# Antibody Fv designs against a Sphingomonas DUF6894 family protein

Target, a DUF6894 family protein from Sphingomonas (possibly one domain of it): MPRYHFHLESNSGTSGNVGDRELADDATAMHEAGKSADEVLMEELALSRPDPRAVVTVERSDGTKVAVVRANAEIEIFPAG

Starting Fv, with VH and VL each numbered sequentially: VH: EVQLQQSGAELVKPGASVKLSCTASGFSITDLFMHWVKQRPEKGLEWIGRIIAVSGDTKYDPKFQDKATITADTSSNTAYLQLSSLTSEDTAVYYCAGMRNLIMEYWGQGTTLTVSS VL: DIQMTQSPASLSASVGETVTITCRASGNLDGKVAWYQQKQGKSPQLLVYNANVLADGVPSRFSGSGSGTQYSLKINSLQPEDFGSYYCQHNDLKSATFGGGTKLEIK

Here is the predicted structure of the unmutated complex.
Amino acid sequence: MPRYHFHLESNSGTSGNVGDRELADDATAMHEAGKSADEVLMEELALSRPDPRAVVTVERSDGTKVAVVRANAEIEIFPAG
Amino acid sequence: EVQLQQSGAELVKPGASVKLSCTASGFSITDLFMHWVKQRPEKGLEWIGRIIAVSGDTKYDPKFQDKATITADTSSNTAYLQLSSLTSEDTAVYYCAGMRNLIMEYWGQGTTLTVSS
Amino acid sequence: DIQMTQSPASLSASVGETVTITCRASGNLDGKVAWYQQKQGKSPQLLVYNANVLADGVPSRFSGSGSGTQYSLKINSLQPEDFGSYYCQHNDLKSATFGGGTKLEIK
């Protein structure tokens, strides 16, 4: 099975999770990246970050980029009055 | 670098209450999920609960729902664990742990609580 | 609601041996598994996160693996400083669950 490298960026300022996984194909790797981005985005929302985001980059072991999954939320706040 | 500093050892009588503290440095606790973990002598780690300090939202393991109260004071960068109606079963080391990016990476040094008559 | 069963509960091995500790879950963890080392009298320290990523400063003789409901920590070429207790852990935004622990004693 092909091996994939995962890299996470979020508003925490530190690259998180750098995982190596053997997965069936690129589609499976992109699906796993989407799940990881979603979970980190939910953390960002729970922490009330003003610009919630999570970005997961997927590469094959040879360094070929497969995908960049960008998850974000936009918050529009209406001032009182 | 994030560091978690916990309050000192406590010796208390059965039936009393105690409030343990965990002060963060290097980050605001509003950037973390703060967890509390119990470890009785010669036992494993038991999750008690956690707080999202920015909102005050808490979750507890059902075993601790009526025993523990987790709070936070963002102005002092401190999370608290209050334990009520103490018994000998509450004698343990209590850890605070900080979670960021779904990774529980930061651990305090632990606070030893002894409940003795 | 995830339950985690860690095995073995205790293990004796000699310096230089390779050991494997296993953690099984009642549901799919999607690789969100961490492993901790706790030396006697000390706080737990993170070894592995996301099933297979070594934390900074952890020797390469440690490795994590697994997917779905079964995960393992492997320690190659045991050193004297490796004895202590080991815990697997899963968490989400709501809760955390630890395995029951494995006490590793050097024979």
């Amino acid at each position: 099975m092909p091996r994939y490298h995962f890299h996470l960026e979020s508003n925490s300022g530190t690259s998180g999770n750098v995982g190596d996984r053997e997965l069936a194909d690129d589609a499976t790797a992109m699906h796993e990246a989407g799940k990881s981005a979603d979970e980190v985005l939910m953390e960002e929302l729970a922490l009330s970050r003003p610009d919630p985001r999570a970005v997961v980059t997927v590469e094959r072991s040879d360094g070929t980029k497969v995908a960049v999954v960008r998850a974000n939320a936009e918050i529009e706040i209406f001032p009182a009055g | 670098e994030v560091q978690l500093q916990q309050s000192g050892a406590e010796l208390v009588k059965p039936g009393a209450s105690v409030k343990l503290s965990c002060t963060a440095s290097g980050f605001s606790i509003t950037d973390l999920f703060m967890h509390w973990v119990k470890q009785r002598p010669e036992k494993g780690l038991e999750w008690i609960g956690r707080i999202i300090a920015v909102s005050g939202d808490t979750k507890y393991d059902p075993k601790f729902q009526d025993k523990a109260t987790i709070t936070a004071d963002t102005s002092s960068n401190t999370a608290y664990l209050q334990l009520s109606s103490l018994t000998s079963e509450d004698t343990a080391v209590y850890y605070c742990a900080g979670m960021r990016n779904l990774i529980m990476e930061y651990w305090g040094q632990g606070t030893t609580l002894t409940v003795s008559s | 609601d995830i339950q985690m069963t860690q095995s073995p509960a205790s293990l004796s091995a000699s310096v230089g041996e390779t050991v494997t500790i296993t953690c099984r879950a009642s549901g799919n963890l999607d690789g969100k598994v961490a492993w901790y080392q706790q030396k006697q009298g000390k706080s737990p320290q993170l070894l592995v996160y996301n099933a297979n990523v070594l934390a900074d400063g952890v020797p390469s003789r440690f490795s994590g693996s697994g997917s779905g409901t079964q995960y393992s920590l492997k320690i190659n070429s045991l050193q004297p400083e490796d004895f202590g207790s080991y815990y697997c852990q899963h968490n989400d935004l709501k809760s955390a669950t630890f395995g029951g622990g494995t006490k590793l004693e050097i024979k």

All structures and effects described here are computed predictions, not measurements.

Design 1. VH Arg100→Ser/VH Leu102→Tyr/VL Lys32→Arg gives much lower predicted affinity than the starting Fv, which remains the running best. In the starting Fv, VH Leu102 in CDR-H3 rests against Glu39 of the target helix and hydrogen-bonds through its backbone to target Glu43. VL Lys32 forms a salt bridge with the same Glu39, and VH Arg100 contacts target Ser12. The variant has no reliable pose, so the loss cannot be traced to one replacement.

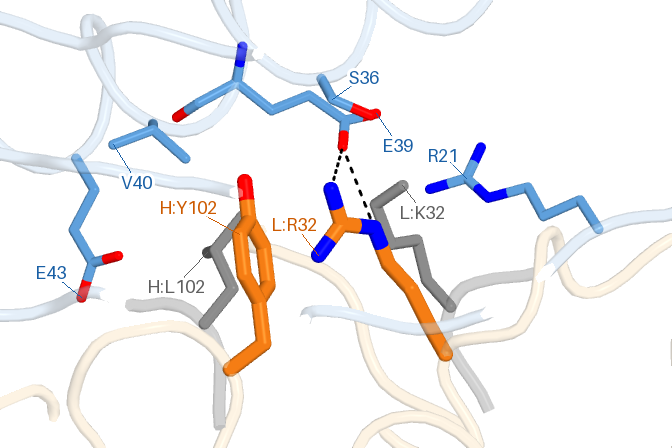
VH Leu102→Tyr and VL Lys32→Arg near target Glu39 and Glu43, with old side chains gray, new ones orange and target residues blue. Only one of the repeated predictions is pictured each time, with dashes for its possible hydrogen bonds; some don't hold up in repeat predictions, and the text doesn't count them.

Design 2. VH Ile52→Val/VH Arg100→Val/VH Leu102→Arg is expected to hurt binding. The replacements shorten the CDR-H2 side chain that meets target Ala46 and move a positive charge along CDR-H3. Arginine might seem suited to target Glu39 and Glu43, but the complex is too uncertain to show any salt bridge.

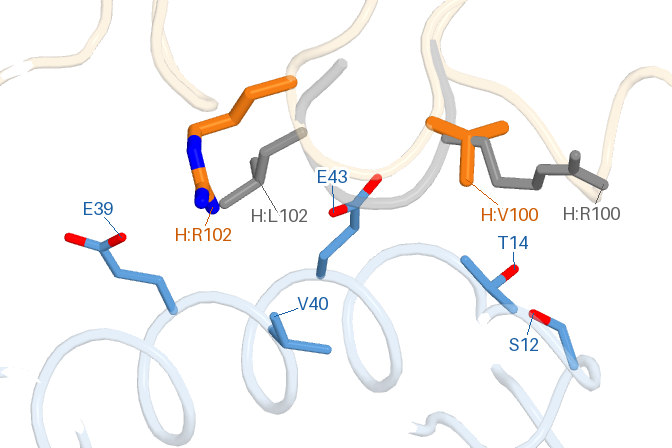
VH Leu102→Arg and VH Arg100→Val with target Ser12, Glu39 and Glu43.

Design 3. VH Leu32→Ile/VL Tyr49→Glu/VL Leu93→Ala is predicted to destabilize the complex. The first two positions only graze the target, whereas VL Leu93 in CDR-L3 lies against target Met42 and Glu43. Alanine would cover less of that helical surface, a plausible cost, although no dependable pose confirms it.

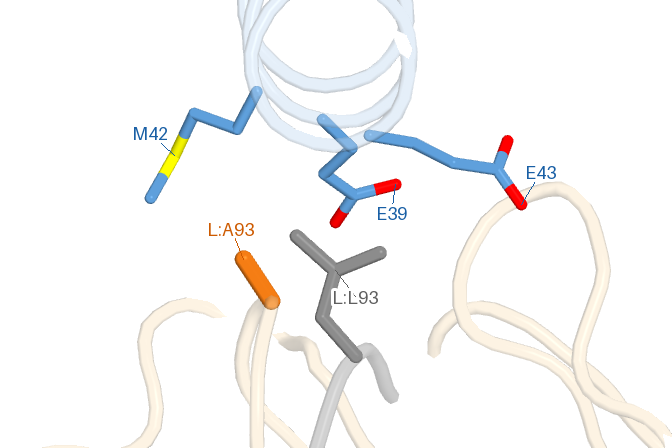
VL Leu93→Ala beside target Glu39, Met42 and Glu43.

Design 4. VH Val54→Tyr/VL Asn52→His/VL Leu93→Asn is predicted to diminish binding sharply. VH Val54 ordinarily contacts target Leu47, and VL Asn52 hydrogen-bonds to the backbone of Asp20 in a target strand. Two aliphatic contact residues become bulkier or more polar, but the variant's placement is unresolved and their separate effects are unknown.

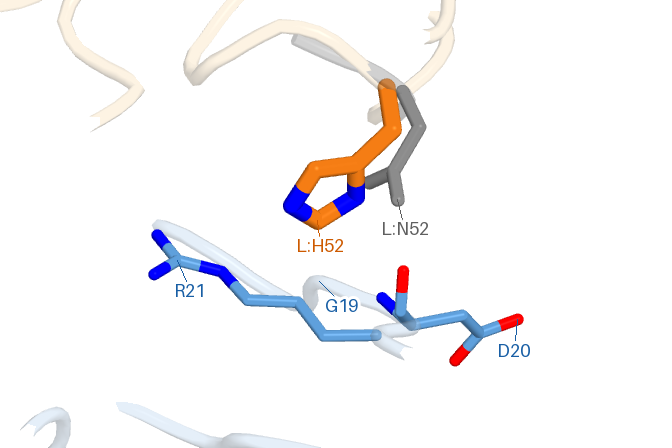
VL Asn52→His laid onto the earlier design's pose, near target Gly19, Asp20 and Arg21.

Design 5. With VH Ile52→Gly/VH Arg100→Ser/VL Asn50→Lys, predicted affinity is lower. Glycine removes the side chain that meets target Ala46, and lysine adds charge at a CDR-L2 position that had no consistent contact. Lost packing may contribute, though the model again settles on no clear pose.

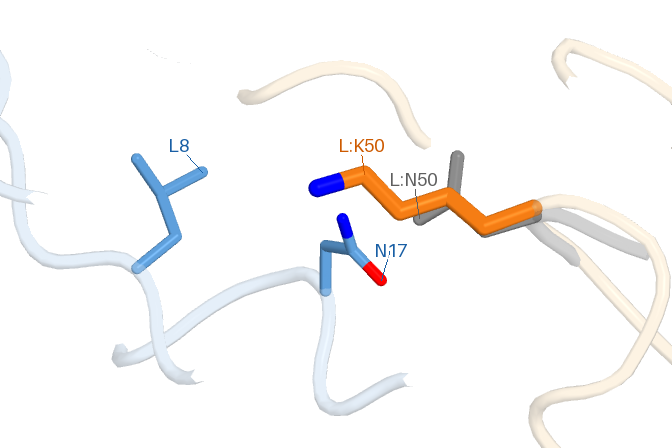
VL Asn50→Lys laid onto the earlier design's pose, with target Leu8 and Asn17.

Design 6. VH Leu102→Asn/VL Asp30→Met/VL Leu93→Lys is predicted to be very harmful. VL Asp30 in CDR-L1 forms a salt bridge with target Lys35, despite lying near the like-charged target Glu32. Methionine cannot make that bridge, and two leucines facing the helix become polar as well. These are possible causes only, since the binding geometry is uncertain.

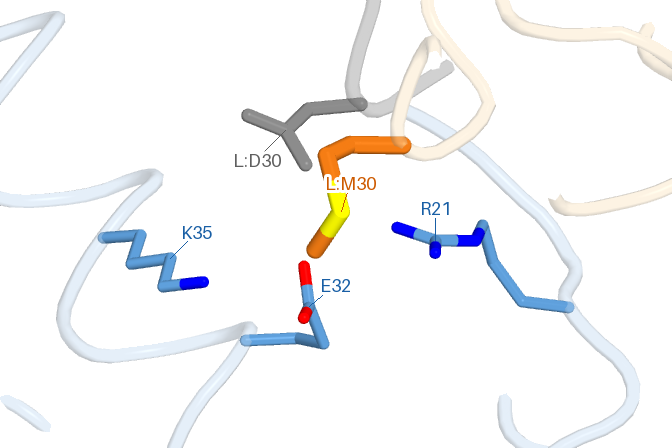
VL Asp30→Met near target Arg21, Glu32 and Lys35.

Design 7. VH Arg100→Ser/VL Gly31→Tyr/VL Lys32→Arg is predicted to boost binding and becomes the running best. VL Tyr31 lies against target Arg21, which glycine hardly reached, and an aromatic ring suits arginine's long, flat-ended side chain. VL Arg32 keeps the salt bridge to target Glu39 and adds packing there, without lysine's hydrogen bond to target Ser36 or its close approach to the like-charged Arg21. VH Ser100 gives up the contact with target Ser12 and brushes Glu43. Design 1 shares two of these replacements, so the contrast suggests that VL Tyr31 helps, that VH Tyr102 hurts, or both.

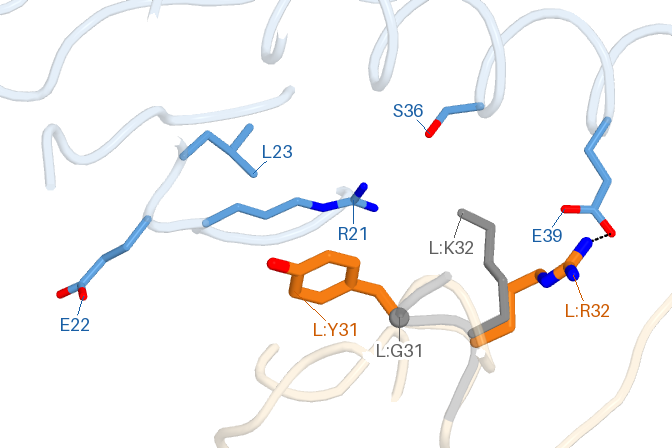
VL Lys32→Arg and VL Gly31→Tyr with target Arg21, Glu22, Ser36 and Glu39.

Design 8. VH Phe33→Ile/VH Val54→Ile/VL Asp30→Ile is expected to hurt binding relative to design 7. The ring of VH Phe33 in CDR-H1 spans target Glu43, Ala46 and Leu47, while isoleucine only skims Glu43 and Leu47. VL Ile30 trades the salt bridge with target Lys35 for packing on Lys35 and Glu39. VH Ile54 contacts target Leu47 and Ser48, which apparently does not compensate.

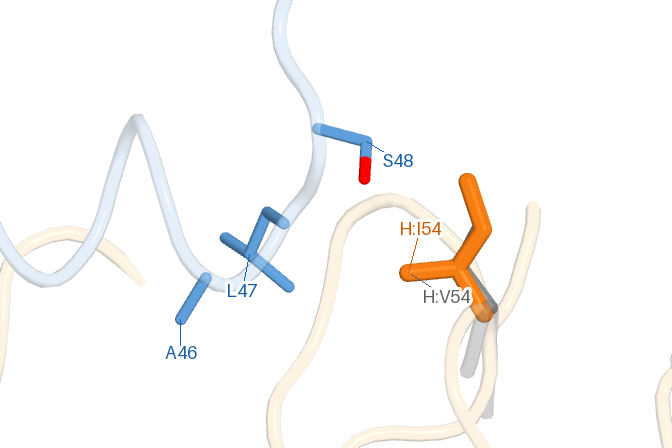
VH Val54→Ile beside target Ala46, Leu47 and Ser48.

Design 9. VH Asp31→Gln/VH Phe33→Pro/VL Asn50→Ser is predicted to destabilize the complex. VH Pro33 retains only target Leu47 among the ring's partners, and VH Leu102 loses its backbone hydrogen bond to target Glu43. At VH position 31, a backbone hydrogen bond replaces the salt bridge to target Arg49. VL Ser50 contacts target Val18, as asparagine does in the running best. Reduced coverage of the helix is a likely contributor.

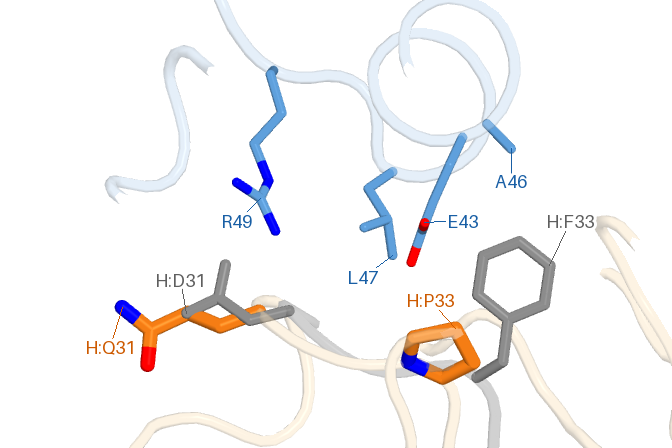
VH Phe33→Pro and VH Asp31→Gln with target Glu43, Ala46, Leu47 and Arg49.

Design 10. Predicted affinity is lower for VH Thr30→Ile/VH Leu32→Tyr/VL Asn52→His. Both larger VH side chains remain at the fringe of target Leu47. VL His52 preserves the hydrogen bond to the target Asp20 backbone and adds packing on Gly19 and Asp20, while VL Val53 loses contact with target Asn17. These small shifts do not clearly explain the decline.

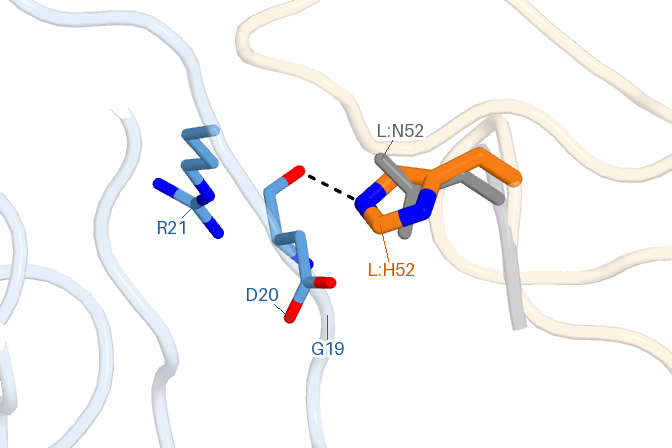
VL Asn52→His beside target Gly19, Asp20 and Arg21.

Design 11. VH Thr30→Val/VL Asp30→Leu/VL Tyr49→Pro is predicted to be harmful. VL Leu30 makes only glancing contact with target Arg21 and Lys35, and the salt bridge is gone. VL Pro49 loses a light contact with target Asn17 and may strain the framework, while VH Val30 stays peripheral. As in designs 6 and 8, a nonpolar residue at VL position 30 accompanies a loss, suggesting that the charge pair is useful.

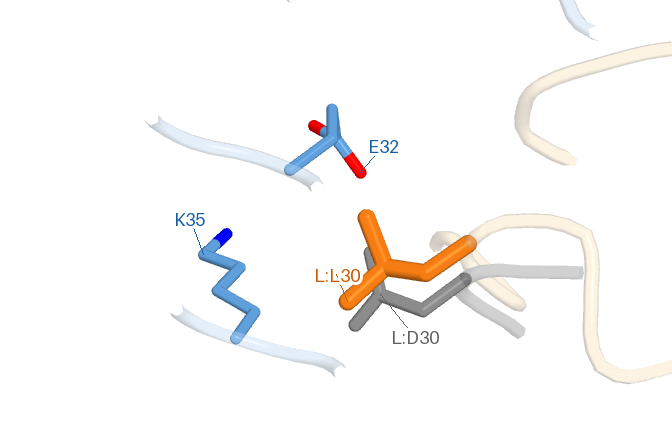
VL Asp30→Leu near target Glu32 and Lys35.

Design 12. VH Asp31→Asn/VH Glu105→Ile/VL Lys94→Asp is predicted to stabilize the complex and succeeds design 7 as the running best. VH Asn31 exchanges the salt bridge with Arg49, in a target loop, for a backbone hydrogen bond. Neither of the other positions contacts the target consistently, before or after. The contacts do not account for the gain, but the Arg49 salt bridge appears dispensable.

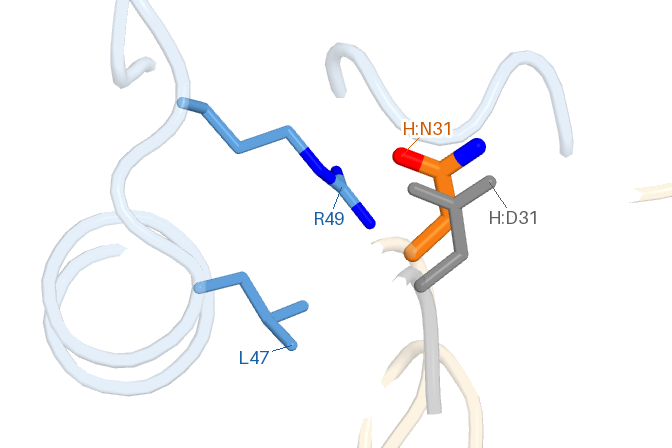
VH Asp31→Asn with target Leu47 and Arg49.

Design 13. VH Leu32→Trp/VH Ile52→Val/VL Leu93→Ile is predicted to diminish binding relative to design 12. The shorter VH Val52 contacts target Leu47 instead of Ala46, and VH Val54 loses target Leu47 and Ser48. VH Trp32 remains marginal despite its size, and VL Ile93 keeps leucine's partners, target Met42 and Glu43. A poorer fit of CDR-H2 at the end of the helix may be responsible.

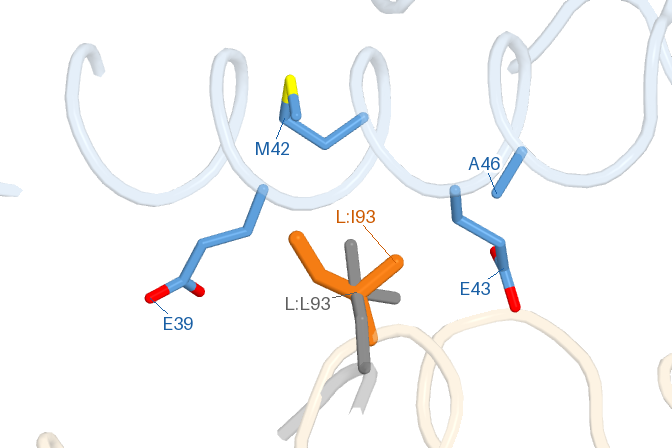
VL Leu93→Ile near target Met42 and Glu43.

Design 14. VH Ser100→Trp/VL Tyr31→Trp/VL Leu93→Ile gives much lower predicted affinity. VH Trp100 presses against target Ser12, VL Trp31 extends from target Arg21 to Leu23 and Glu32, and VL Ile93 keeps the same partners. However, VL Asn50 loses both its packing on target Val18 and its hydrogen bond to that residue's backbone, and VH Val54 loses target Ser48. The bulky rings may gain local contacts at the expense of the overall fit.

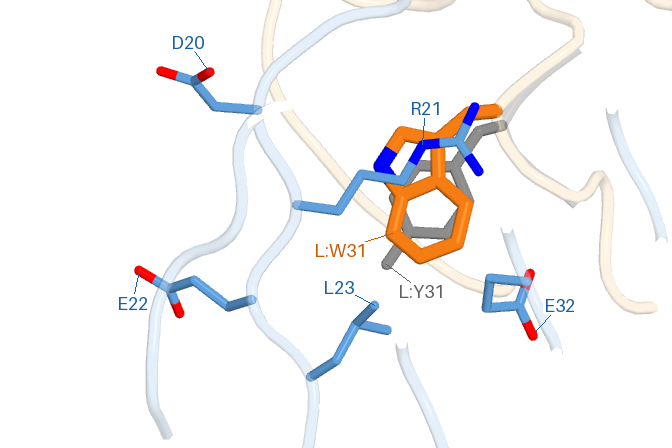
VL Tyr31→Trp with target Arg21, Leu23 and Glu32.

Design 15. VH Phe33→Tyr/VL Arg32→Gly/VL Tyr49→Phe is expected to hurt binding severely. Glycine removes the side chain that both packs and forms a salt bridge with target Glu39. The other replacements add a hydroxyl beside the target helix and remove one near target Asn17. Loss of arginine is the most drastic chemical change, but no trustworthy pose is available to assess it.

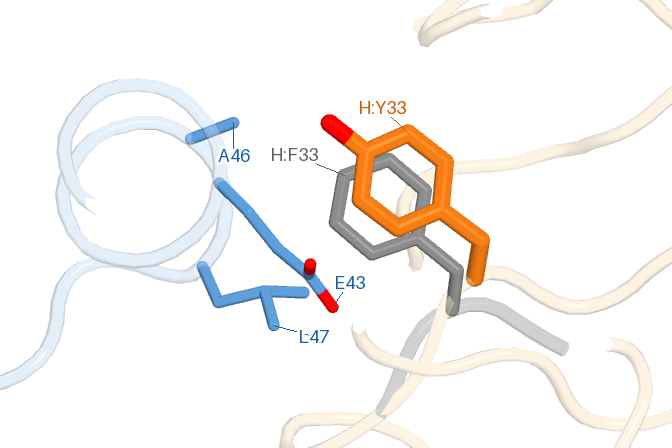
VH Phe33→Tyr near target Glu43, Ala46 and Leu47.

Design 16. VH Thr30→Asn/VH Phe33→Tyr/VL Val53→Gly is predicted to destabilize the complex. VH Tyr33 keeps all of phenylalanine's partners, so its hydroxyl can apparently be accommodated, and VH Asn30 stays peripheral. VL Gly53 gives up valine's packing on target Asn17 and Val18. VL Tyr49 gains contacts with Asn17, but VL Asn50 loses its hydrogen bond to the Val18 backbone. Weaker contact with this strand may explain the result.

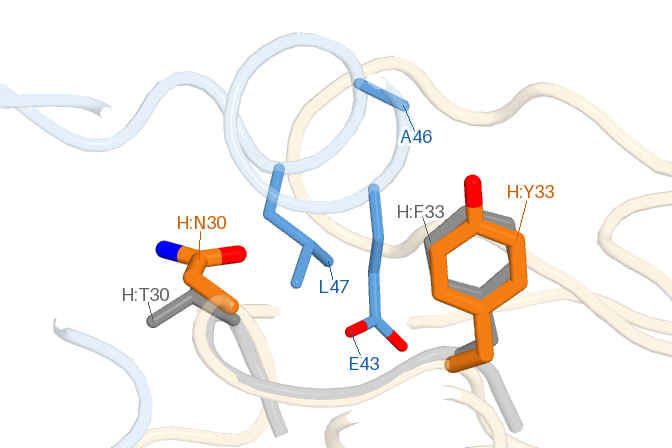
VH Phe33→Tyr and VH Thr30→Asn with target Glu43, Ala46 and Leu47.

Design 17. VH Asn101→Leu/VH Leu102→Gly/VL Asn91→Thr is predicted to be helpful and becomes the running best. VH Asn101 had contacted target Leu8 and hydrogen-bonded to Ser10, Ser12 and the Thr14 backbone. Leucine instead lies against Val40 and Glu43 of the target helix, keeping the backbone hydrogen bond to Glu43. VH Gly102 gives up its predecessor's contacts, and VL position 91 still has no consistent contact. Elsewhere, VH Ser100 gains a hydrogen bond to target Glu43 and VL Tyr31 one to the target Glu22 backbone, although VL Arg32 nears the like-charged target Arg21 and VL Leu93 loses Glu43. Glycine may give leucine room to reach the nonpolar Val40, but neither replacement is tested alone.

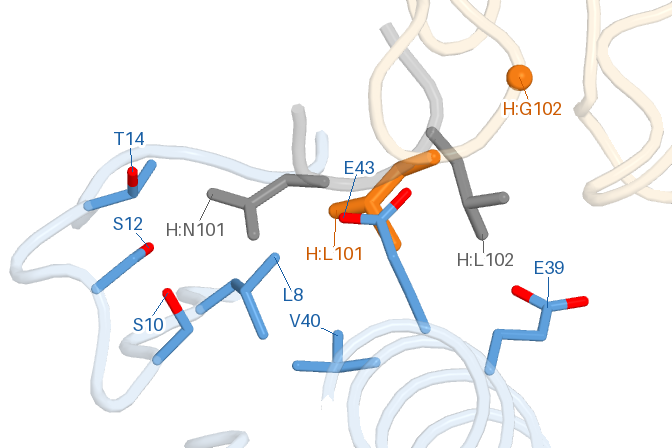
VH Asn101→Leu and VH Leu102→Gly with target Leu8, Ser10, Val40 and Glu43.

Design 17 is the best overall, with a confidently modelled interface and much higher predicted affinity than the starting Fv. It combines the replacements of designs 7, 12 and 17.

Final Fv: VH: EVQLQQSGAELVKPGASVKLSCTASGFSITNLFMHWVKQRPEKGLEWIGRIIAVSGDTKYDPKFQDKATITADTSSNTAYLQLSSLTSEDTAVYYCAGMSLGIMIYWGQGTTLTVSS VL: DIQMTQSPASLSASVGETVTITCRASGNLDYRVAWYQQKQGKSPQLLVYNANVLADGVPSRFSGSGSGTQYSLKINSLQPEDFGSYYCQHTDLDSATFGGGTKLEIK

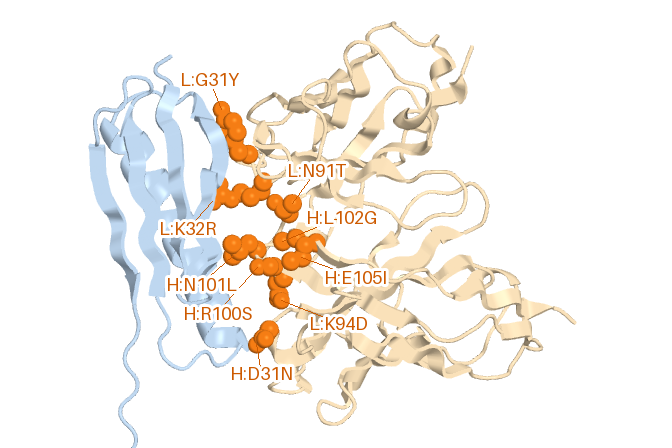
The final complex, with the target pale blue, the binder pale orange and side chains that differ from the start as orange spheres.

The predictions favor a binder that covers the target helix with aromatic and aliphatic side chains. VH Phe33 spans target Glu43, Ala46 and Leu47, supported by VH Ile52 on Ala46 and VH Val54 on Leu47 and Ser48. CDR-H3 fares best with a small polar residue at 100, leucine at 101 and glycine at 102, which together offer packing on target Val40 and hydrogen bonds to Glu43. A neutral VH Asn31 suffices at target Arg49.

At the charged part of the helix, the models favor complementary charges: VL Asp30 for target Lys35, and VL Arg32 for target Glu32 and Glu39. Along the target strand, they favor VL Tyr31 against Arg21, with the small amides of VL Asn50 and Asn52 hydrogen-bonding to the backbone of Val18 and Asp20.

Lower predicted affinity accompanies smaller residues at VH 33 or 52, nonpolar residues at VL 30, glycine at VL 32 or 53, tryptophan at both VH 100 and VL 31, and every tested replacement of VL Leu93. Because each design changes several residues, these preferences are inferred from combinations.